The target is a nodulation protein from the Rhizobium/Agrobacterium group, and the sequence here may be one domain of it. The binding site spans the start of its chain and neighbouring helical surfaces, where hydrophobic and charged residues mix.

Target: MSIVGRLISRFPHRELPIRRLLAQSAEFRAVCADYEEALAAMRHWQATNCDAKAKEYGAFASELEAEIVRMLDLSTEPKP

The starting design, an 89-residue minibinder: QPPSFAGIAERFEEEFGGENTPLIILLDAADAVVDSPDLDKEEVAKSLEEILEENREYQSEYRDQMPEELRELVDQFEELLERTIAALQ

Folding the sequences together gives this model.
């Protein structure tokens, strides 16, 4: 699953800053990797009916998503 | 038939299902760099050099644990990065 496709699906008006930050920011790449890992962990624990763990990783994923949005908002972009 | 970063990413997704999240992130990043209308040649080369260094750091920790097929794919990625950077010199 492509991280670019997932992020554009979630933030369809942010494609250019997503691609730019992914290309230019090692910090953004690290946060995206952690976000994908948190989502995968959440899905794993949901599938095994461990609601407490699923909630824990879901909350972590929500925190990482907020960080992604913050980084996108901080990036200043000219229109093409 | 030379690969593209997008082609390597597609093959990686098909064969490994995205289980190596740092590697797929680096592949997508390299594709974004070369596909960007906003970056000049120096910026492209610099960004690809950063991605190459990150890939080498990842390999230094995990290469011994990779199956042979994944190592071959990672080698193709590294070679494409090096060739692309050299072409921009």
């Amino acid at each position: 699953m492509s991280i670019v496709g997932r992020l554009i699906s979630r933030f369809p008006h942010r494609e250019l800053p997503i691609r730019r930050l992914l290309a230019q920011s090692a910090e953004f790449r690290a946060v995206c990797a952690d976000y994908e890992e948190a989502l995968a962990a959440m899905r794993h624990w949901q599938a095994t009916n461990c609601d407490a763990k699923a909630k824990e990783y879901g909350a972590f994923a929500s925190e990482l998503e907020a960080e992604i949005v913050r980084m996108l908002d901080l990036s200043t972009e000219p229109k093409p | 038939q030379p690969p593209s970063f997008a082609g390597i990413a597609e093959r990686f997704e098909e064969e490994f299902g995205g289980e190596n999240t740092p590697l797929i992130i680096l592949l997508d990043a390299a594709d974004a760099v070369v596909d960007s209308p906003d970056l000049d040649k120096e910026e492209v080369a610099k960004s690809l050099e950063e991605i190459l260094e990150e890939n080498r750091e990842y390999q230094s920790e995990y290469r011994d644990q990779m199956p042979e097929e994944l190592r071959e794919l990672v080698d193709q990625f590294e070679e494409l990065l090096e060739r692309t950077i050299a072409a921009l010199q």

Every structure and binding outcome below is computed rather than measured. Each mutant is made from the current lead, initially the starting design, and compared with it. All mutations are in the binder.

## Mutant 1

Should A29L with I51F be a priority to make? No, predicted binding falls sharply, and the pair is dropped. Binder A29, in helix 2, packs against target L22, while I51, in helix 3, grazes target R29. The mutant has no reliable pose. Either larger side chain may crowd the interface.

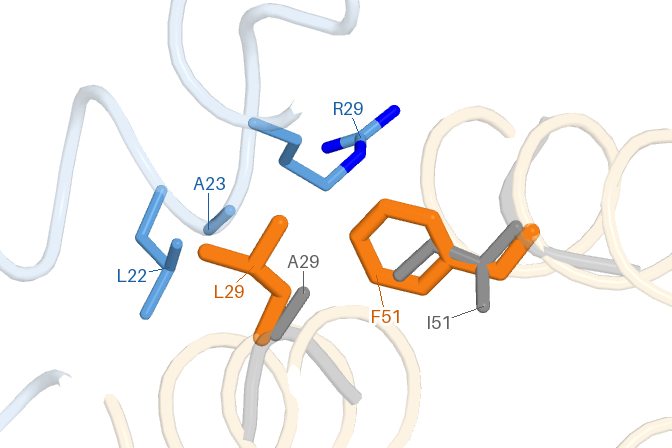
A29L and I51F overlaid on the earlier pose near target L22, A23 and R29, with old side chains gray, new ones orange and target residues blue. Dashes in these pictures mark polar contacts in a single prediction; the text follows the consensus of the predictions, so the two can differ.

## Mutant 2

Does D28K with S47I show enhanced affinity? No, predicted affinity is greatly diminished, so neither is kept. Binder D28, in helix 2, hydrogen-bonds to the backbone of target I3, and S47, in helix 3, brushes target A23 and Q24. No convincing complex emerges. Lysine cannot accept a hydrogen bond as aspartate does, though S47I may share the blame.

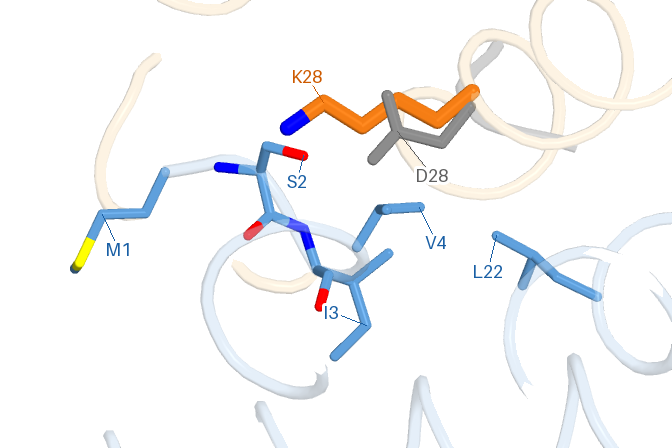
D28K overlaid on the earlier pose, beside target M1, S2, I3, V4 and L22.

## Mutant 3

Would D28E hurt binding? No, it is predicted to help, and this becomes the current lead. Glutamate keeps the hydrogen bond to the target I3 backbone, adds one to target S2, and packs against target S2 and V4. Its extra methylene probably brings the same acidic group within better reach of the target's N-terminus.

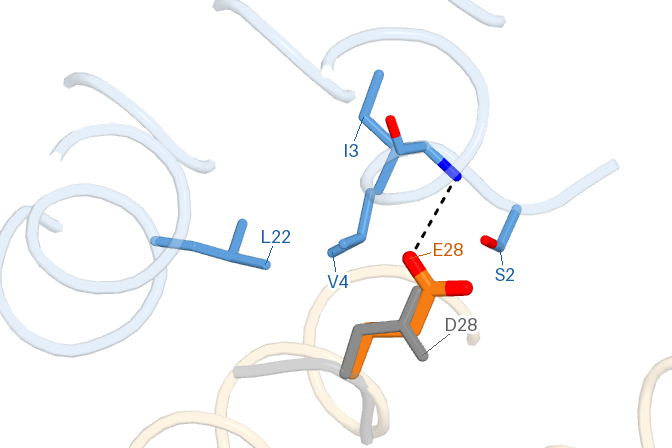
D28E beside target S2, I3, V4 and L22.

## Mutant 4

If T21L and N55L were made, would binding suffer? Yes, it is expected to, and the current lead stands. At binder position 21, in helix 2, leucine keeps threonine's contact with target E36 and trades target A33 for I3. Binder position 55 has no steady contact either way. Binder E28 gains packing on target I3, while binder A29 loses target L22. These shifts do not single out a cause.

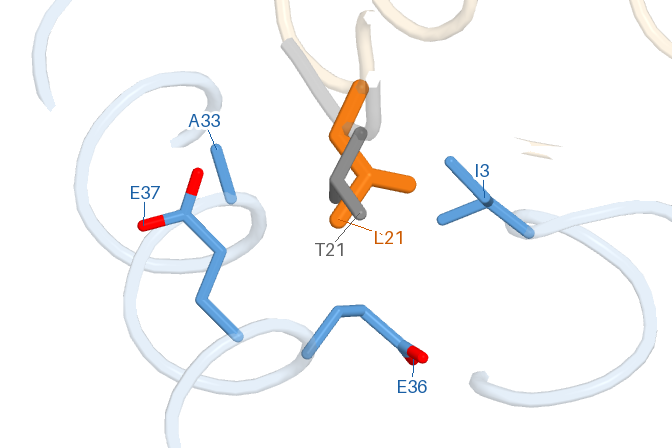
T21L among target I3, A33, E36 and E37.

## Mutant 5

Is E54D a good or bad idea for binding? A bad one by prediction: binding drops steeply, so E54 stays. This helix 3 glutamate forms a salt bridge with target R29, and with aspartate the binder cannot be placed confidently. The charge is unchanged, so shorter reach or aspartate's poorer fit in helices may be responsible.

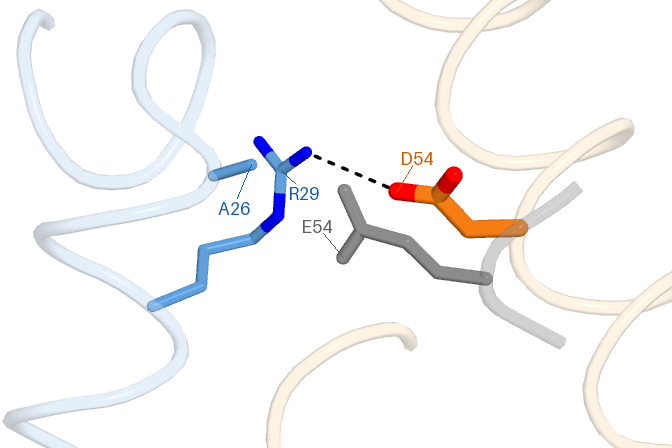
E54D near target A26 and R29.

## Mutant 6

Does P22H with I51N favour binding or disfavour it? The model strongly disfavours the pair, which is discarded. Binder P22, in helix 2, lightly touches target A33 and E37, as I51 does target R29. The mutant's pose is uncertain. Histidine adds bulk and asparagine replaces a hydrophobic side chain, and either could be costly.

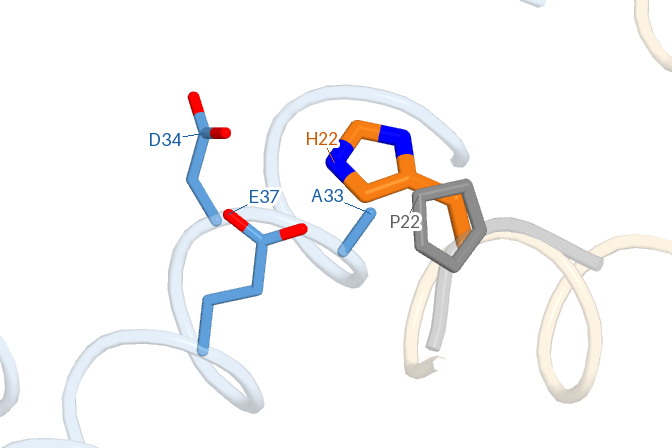
P22H near target A33, D34 and E37.

## Mutant 7

Should E28Y with I51Q be prioritized? No, computed binding falls far, and neither is retained. No dependable pose is found. Tyrosine removes the carboxylate that bonds to target S2 and the I3 backbone, while glutamine puts a polar group beside target R29. Their effects cannot be separated.

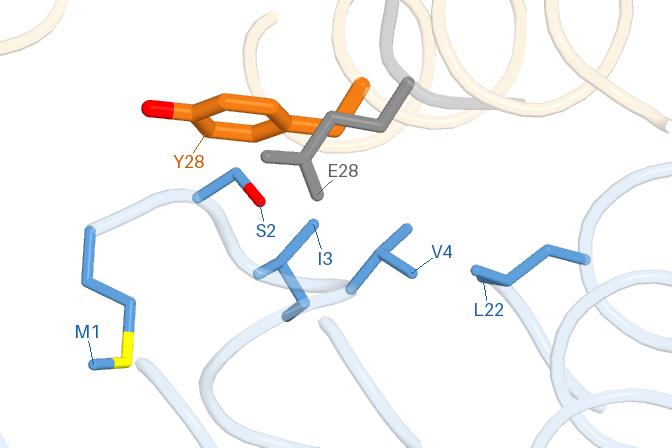
E28Y beside target M1, S2, I3, V4 and L22.

## Mutant 8

Does I25V with A32I enhance affinity? Yes, predicted affinity is greatly enhanced, and both join the current lead. In helix 2, valine keeps isoleucine's packing on target I3, R29 and A33, giving up target C32. Binder A32 only skims target R19 and A23, whereas I32 packs against target R19 and L22.

Binder E28 also gains packing on target I3, although binder A29 loses its packing on target L22 and D38 its salt bridge to target R20. Redistributing hydrophobic bulk along the helix plausibly seats it better, but neither mutation can be credited alone.

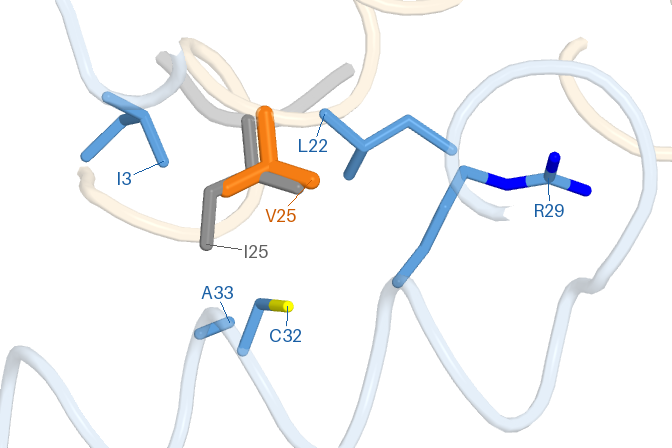
I25V among target I3, L22, R29, C32 and A33.

## Mutant 9

Would P22A hurt how the binder sticks? No, it should help according to the model, and it is carried forward. Proline packs on target A33, which alanine hardly touches. However, binder T21 switches from packing on that residue to hydrogen-bonding with its backbone. Removing the rigid ring may let this end of helix 2 settle.

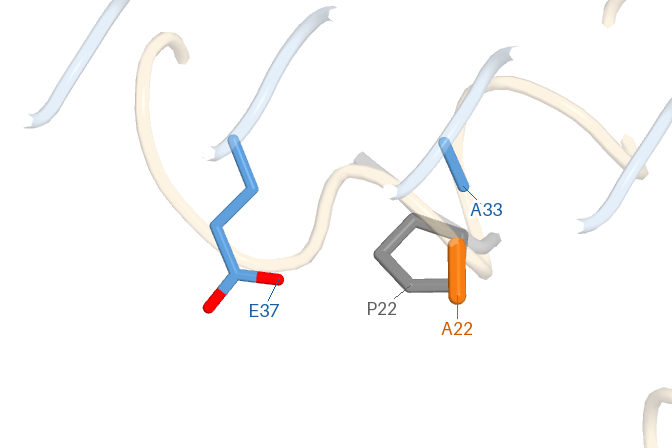
P22A near target A33 and E37.

## Mutant 10

If T21L and A29S were made, would binding suffer? No, predicted binding improves, and both enter the current lead. Leucine gives up threonine's hydrogen bond to target A33 but packs on target I3 and E37 as well as E36. Binder A29 merely brushes target L22 and R29; serine packs on both and hydrogen-bonds to the L22 backbone. Binder I32 also gains target V4.

Serine seems to offer a hydroxyl with little added bulk. T21L also appears in the weaker-scoring mutant 4, so its own value is unsettled, as both partner and background differ.

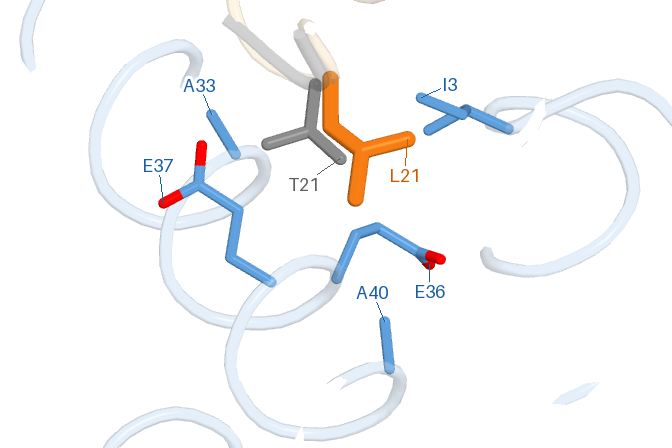
T21L among target I3, A33, E36, E37 and A40.

## Mutant 11

Is S47E a good or bad idea? Neither, really: predicted binding holds steady, and S47 stays. In the current lead, this serine hydrogen-bonds to the backbone of target A23. Glutamate packs on target Q24 instead, apparently an even trade.

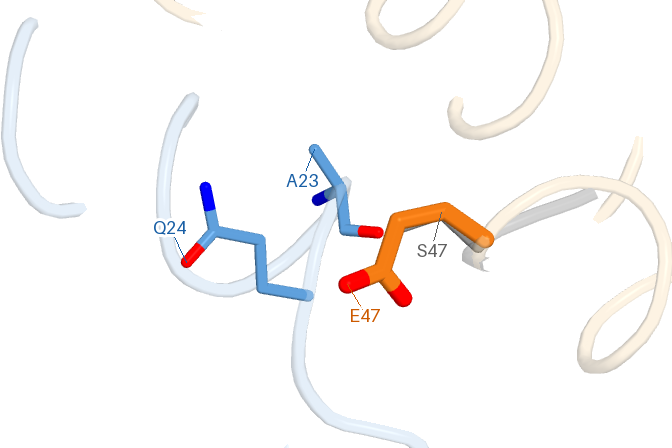
S47E near target A23 and Q24.

## Mutant 12

Does I51R favour binding or disfavour it? It heavily disfavours predicted binding and is set aside. Binder I51 now packs against target R29, and the mutant has no trustworthy pose. Arginine would put like charges together. Since phenylalanine, asparagine and glutamine also fare badly here in paired mutants, isoleucine's shape and hydrophobicity may matter too.

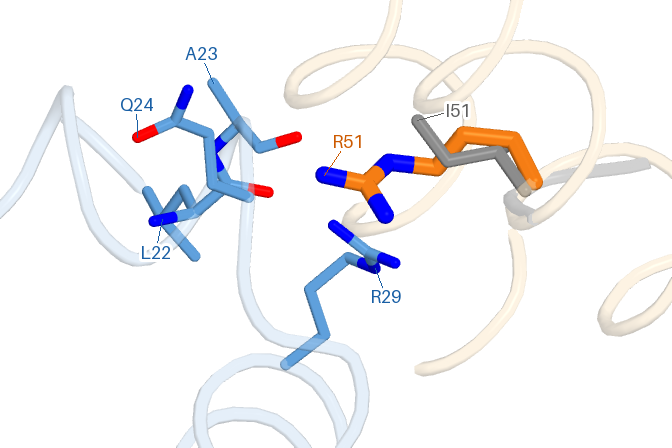
I51R overlaid on the earlier pose near target L22, A23, Q24 and R29.

## Mutant 13

Should A22I with S29Y be a priority? No, modelled binding falls sharply, and the current lead is unchanged. Binder A22 sits lightly against target A33 and E37, while S29 nestles against target L22 and R29. With both enlarged, no credible complex forms. Crowding would fit the earlier results with P22H and A29L, though none of these is tested alone.

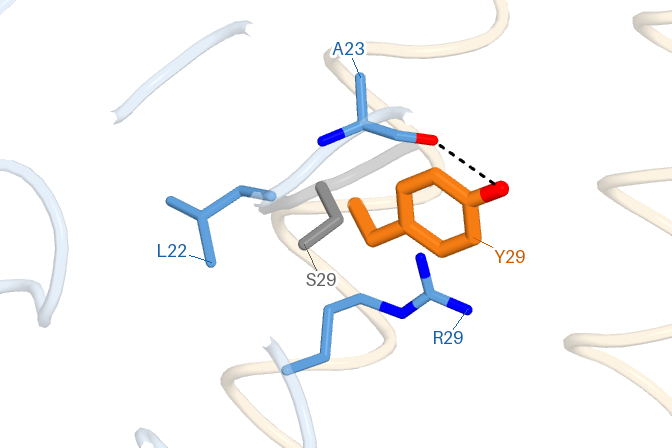
S29Y near target L22, A23 and R29.

## Mutant 14

Does D40S with E72K show enhanced affinity? No, predicted affinity is comparable, and neither is adopted. These binder positions, in a loop and helix 4, make no lasting target contact before or after. Binder L21 loses its packing on target I3 without evident cost.

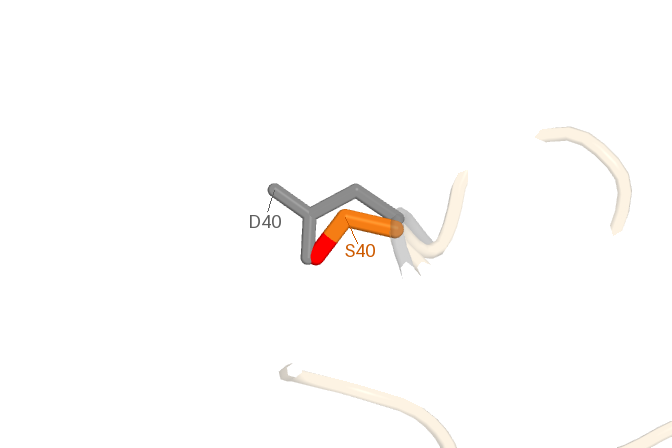
D40S, with no target residue close enough to draw.

## Mutant 15

Would V25Q with E54M hurt binding? Yes, the pair is predicted to hurt and is not kept. Glutamine retains valine's packing on target I3 and A33, adds target C32, and hydrogen-bonds to the target R29 backbone instead of packing on that residue. Methionine exchanges glutamate's contact with target A26 and salt bridge to R29 for packing on target A30.

Binder A22 gains a backbone hydrogen bond to target E37, and binder L39 reaches target A23 and Q24. Yet binder S29 loses its hold on target L22, and L21 loses target E37. The losses probably outweigh the gains.

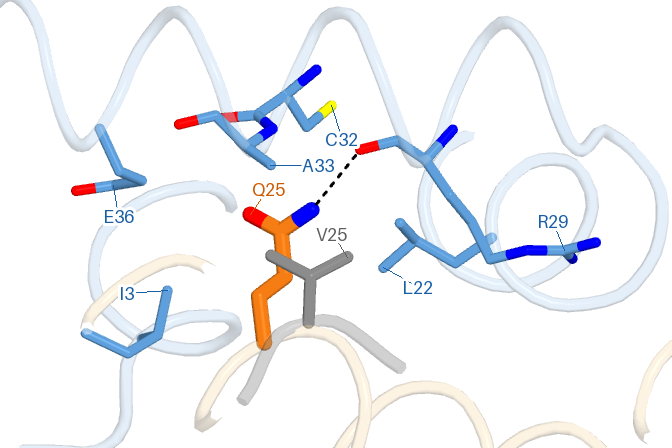
V25Q among target I3, L22, R29, C32, A33 and E36.

## Mutant 16

If K46S were made, would binding suffer? No, it is expected to hold steady, and K46 remains. Neither lysine nor serine at this helix 3 position engages the target steadily, which likely explains the indifference.

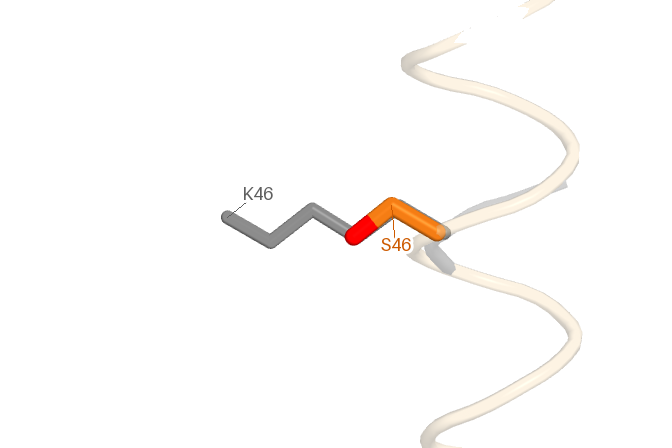
K46S, with no target residue near enough to show.

## Mutant 17

Is V44K a good or bad idea? Neither, as computed binding stays about level, so V44 is retained. This helix 3 position makes no persistent target contact with either side chain, and the added charge appears tolerated.

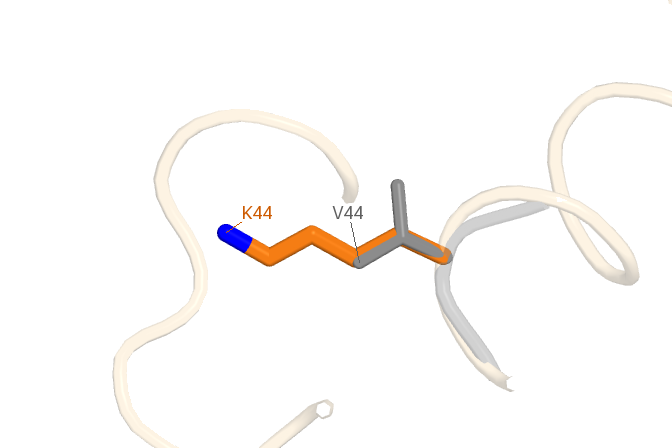
V44K, with no target residue within drawing range.

## Mutant 18

Does L26F with I32F favour binding or disfavour it? Predictions strongly disfavour the pair, and it is dropped. Binder L26, in helix 2, loses its faint contact with target R29, while F32 packs on target V4, R19 and L22 just as I32 does. The contacts do not explain so large a fall.

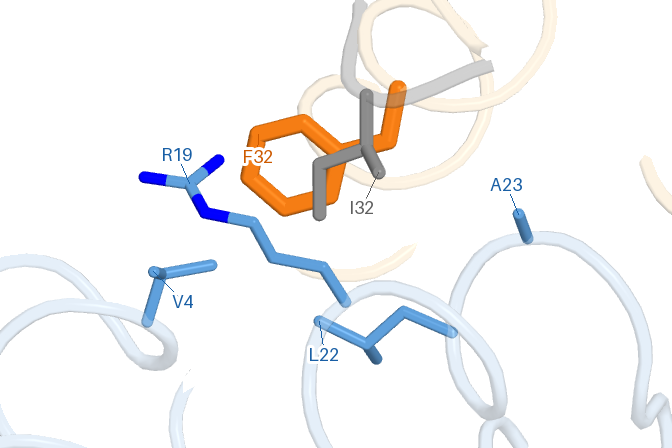
I32F beside target V4, R19, L22 and A23.

## What this target wants

The best design is mutant 10, carrying T21L, P22A, I25V, D28E, A29S and A32I. It is predicted to bind far better than the start, with a confidently modelled interface.

Final design: QPPSFAGIAERFEEEFGGENLALIVLLESADIVVDSPDLDKEEVAKSLEEILEENREYQSEYRDQMPEELRELVDQFEELLERTIAALQ

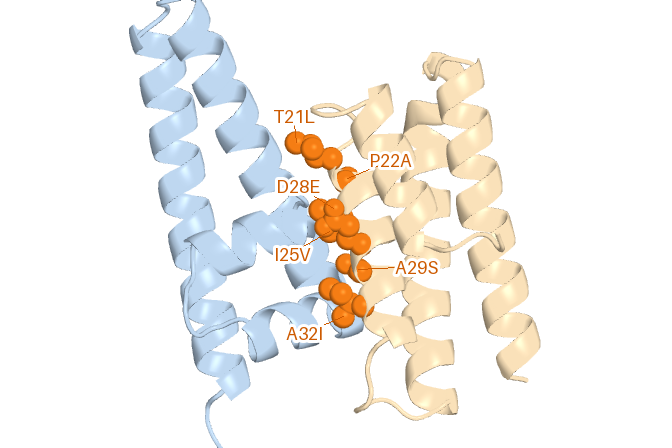
The final complex, with the target pale blue, the binder pale orange and side chains changed from the start as orange spheres.

The predictions favour aliphatic side chains along binder helix 2. L21, I24 and V25 gather around target I3, I32 covers target V4, R19 and L22, and V33 meets target A23. Binder position 28 does best with glutamate, which hydrogen-bonds to the backbone of target I3 and V4. Small residues suit binder positions 22 and 29: alanine at the first, and at the second a serine that bonds to the target L22 backbone.

On binder helix 3, the favoured arrangement surrounds target R29, with salt bridges from E50 and E54 and packing from I51. Binder positions 40, 44, 46, 47 and 72 tolerate the changes tried.

The clearest things to avoid are arginine at binder position 51 and aspartate at 54. Paired mutants also argue, less firmly, against bulk at 22 and 29, lysine or tyrosine at 28, other replacements for I51, and phenylalanine at 26 and 32 together.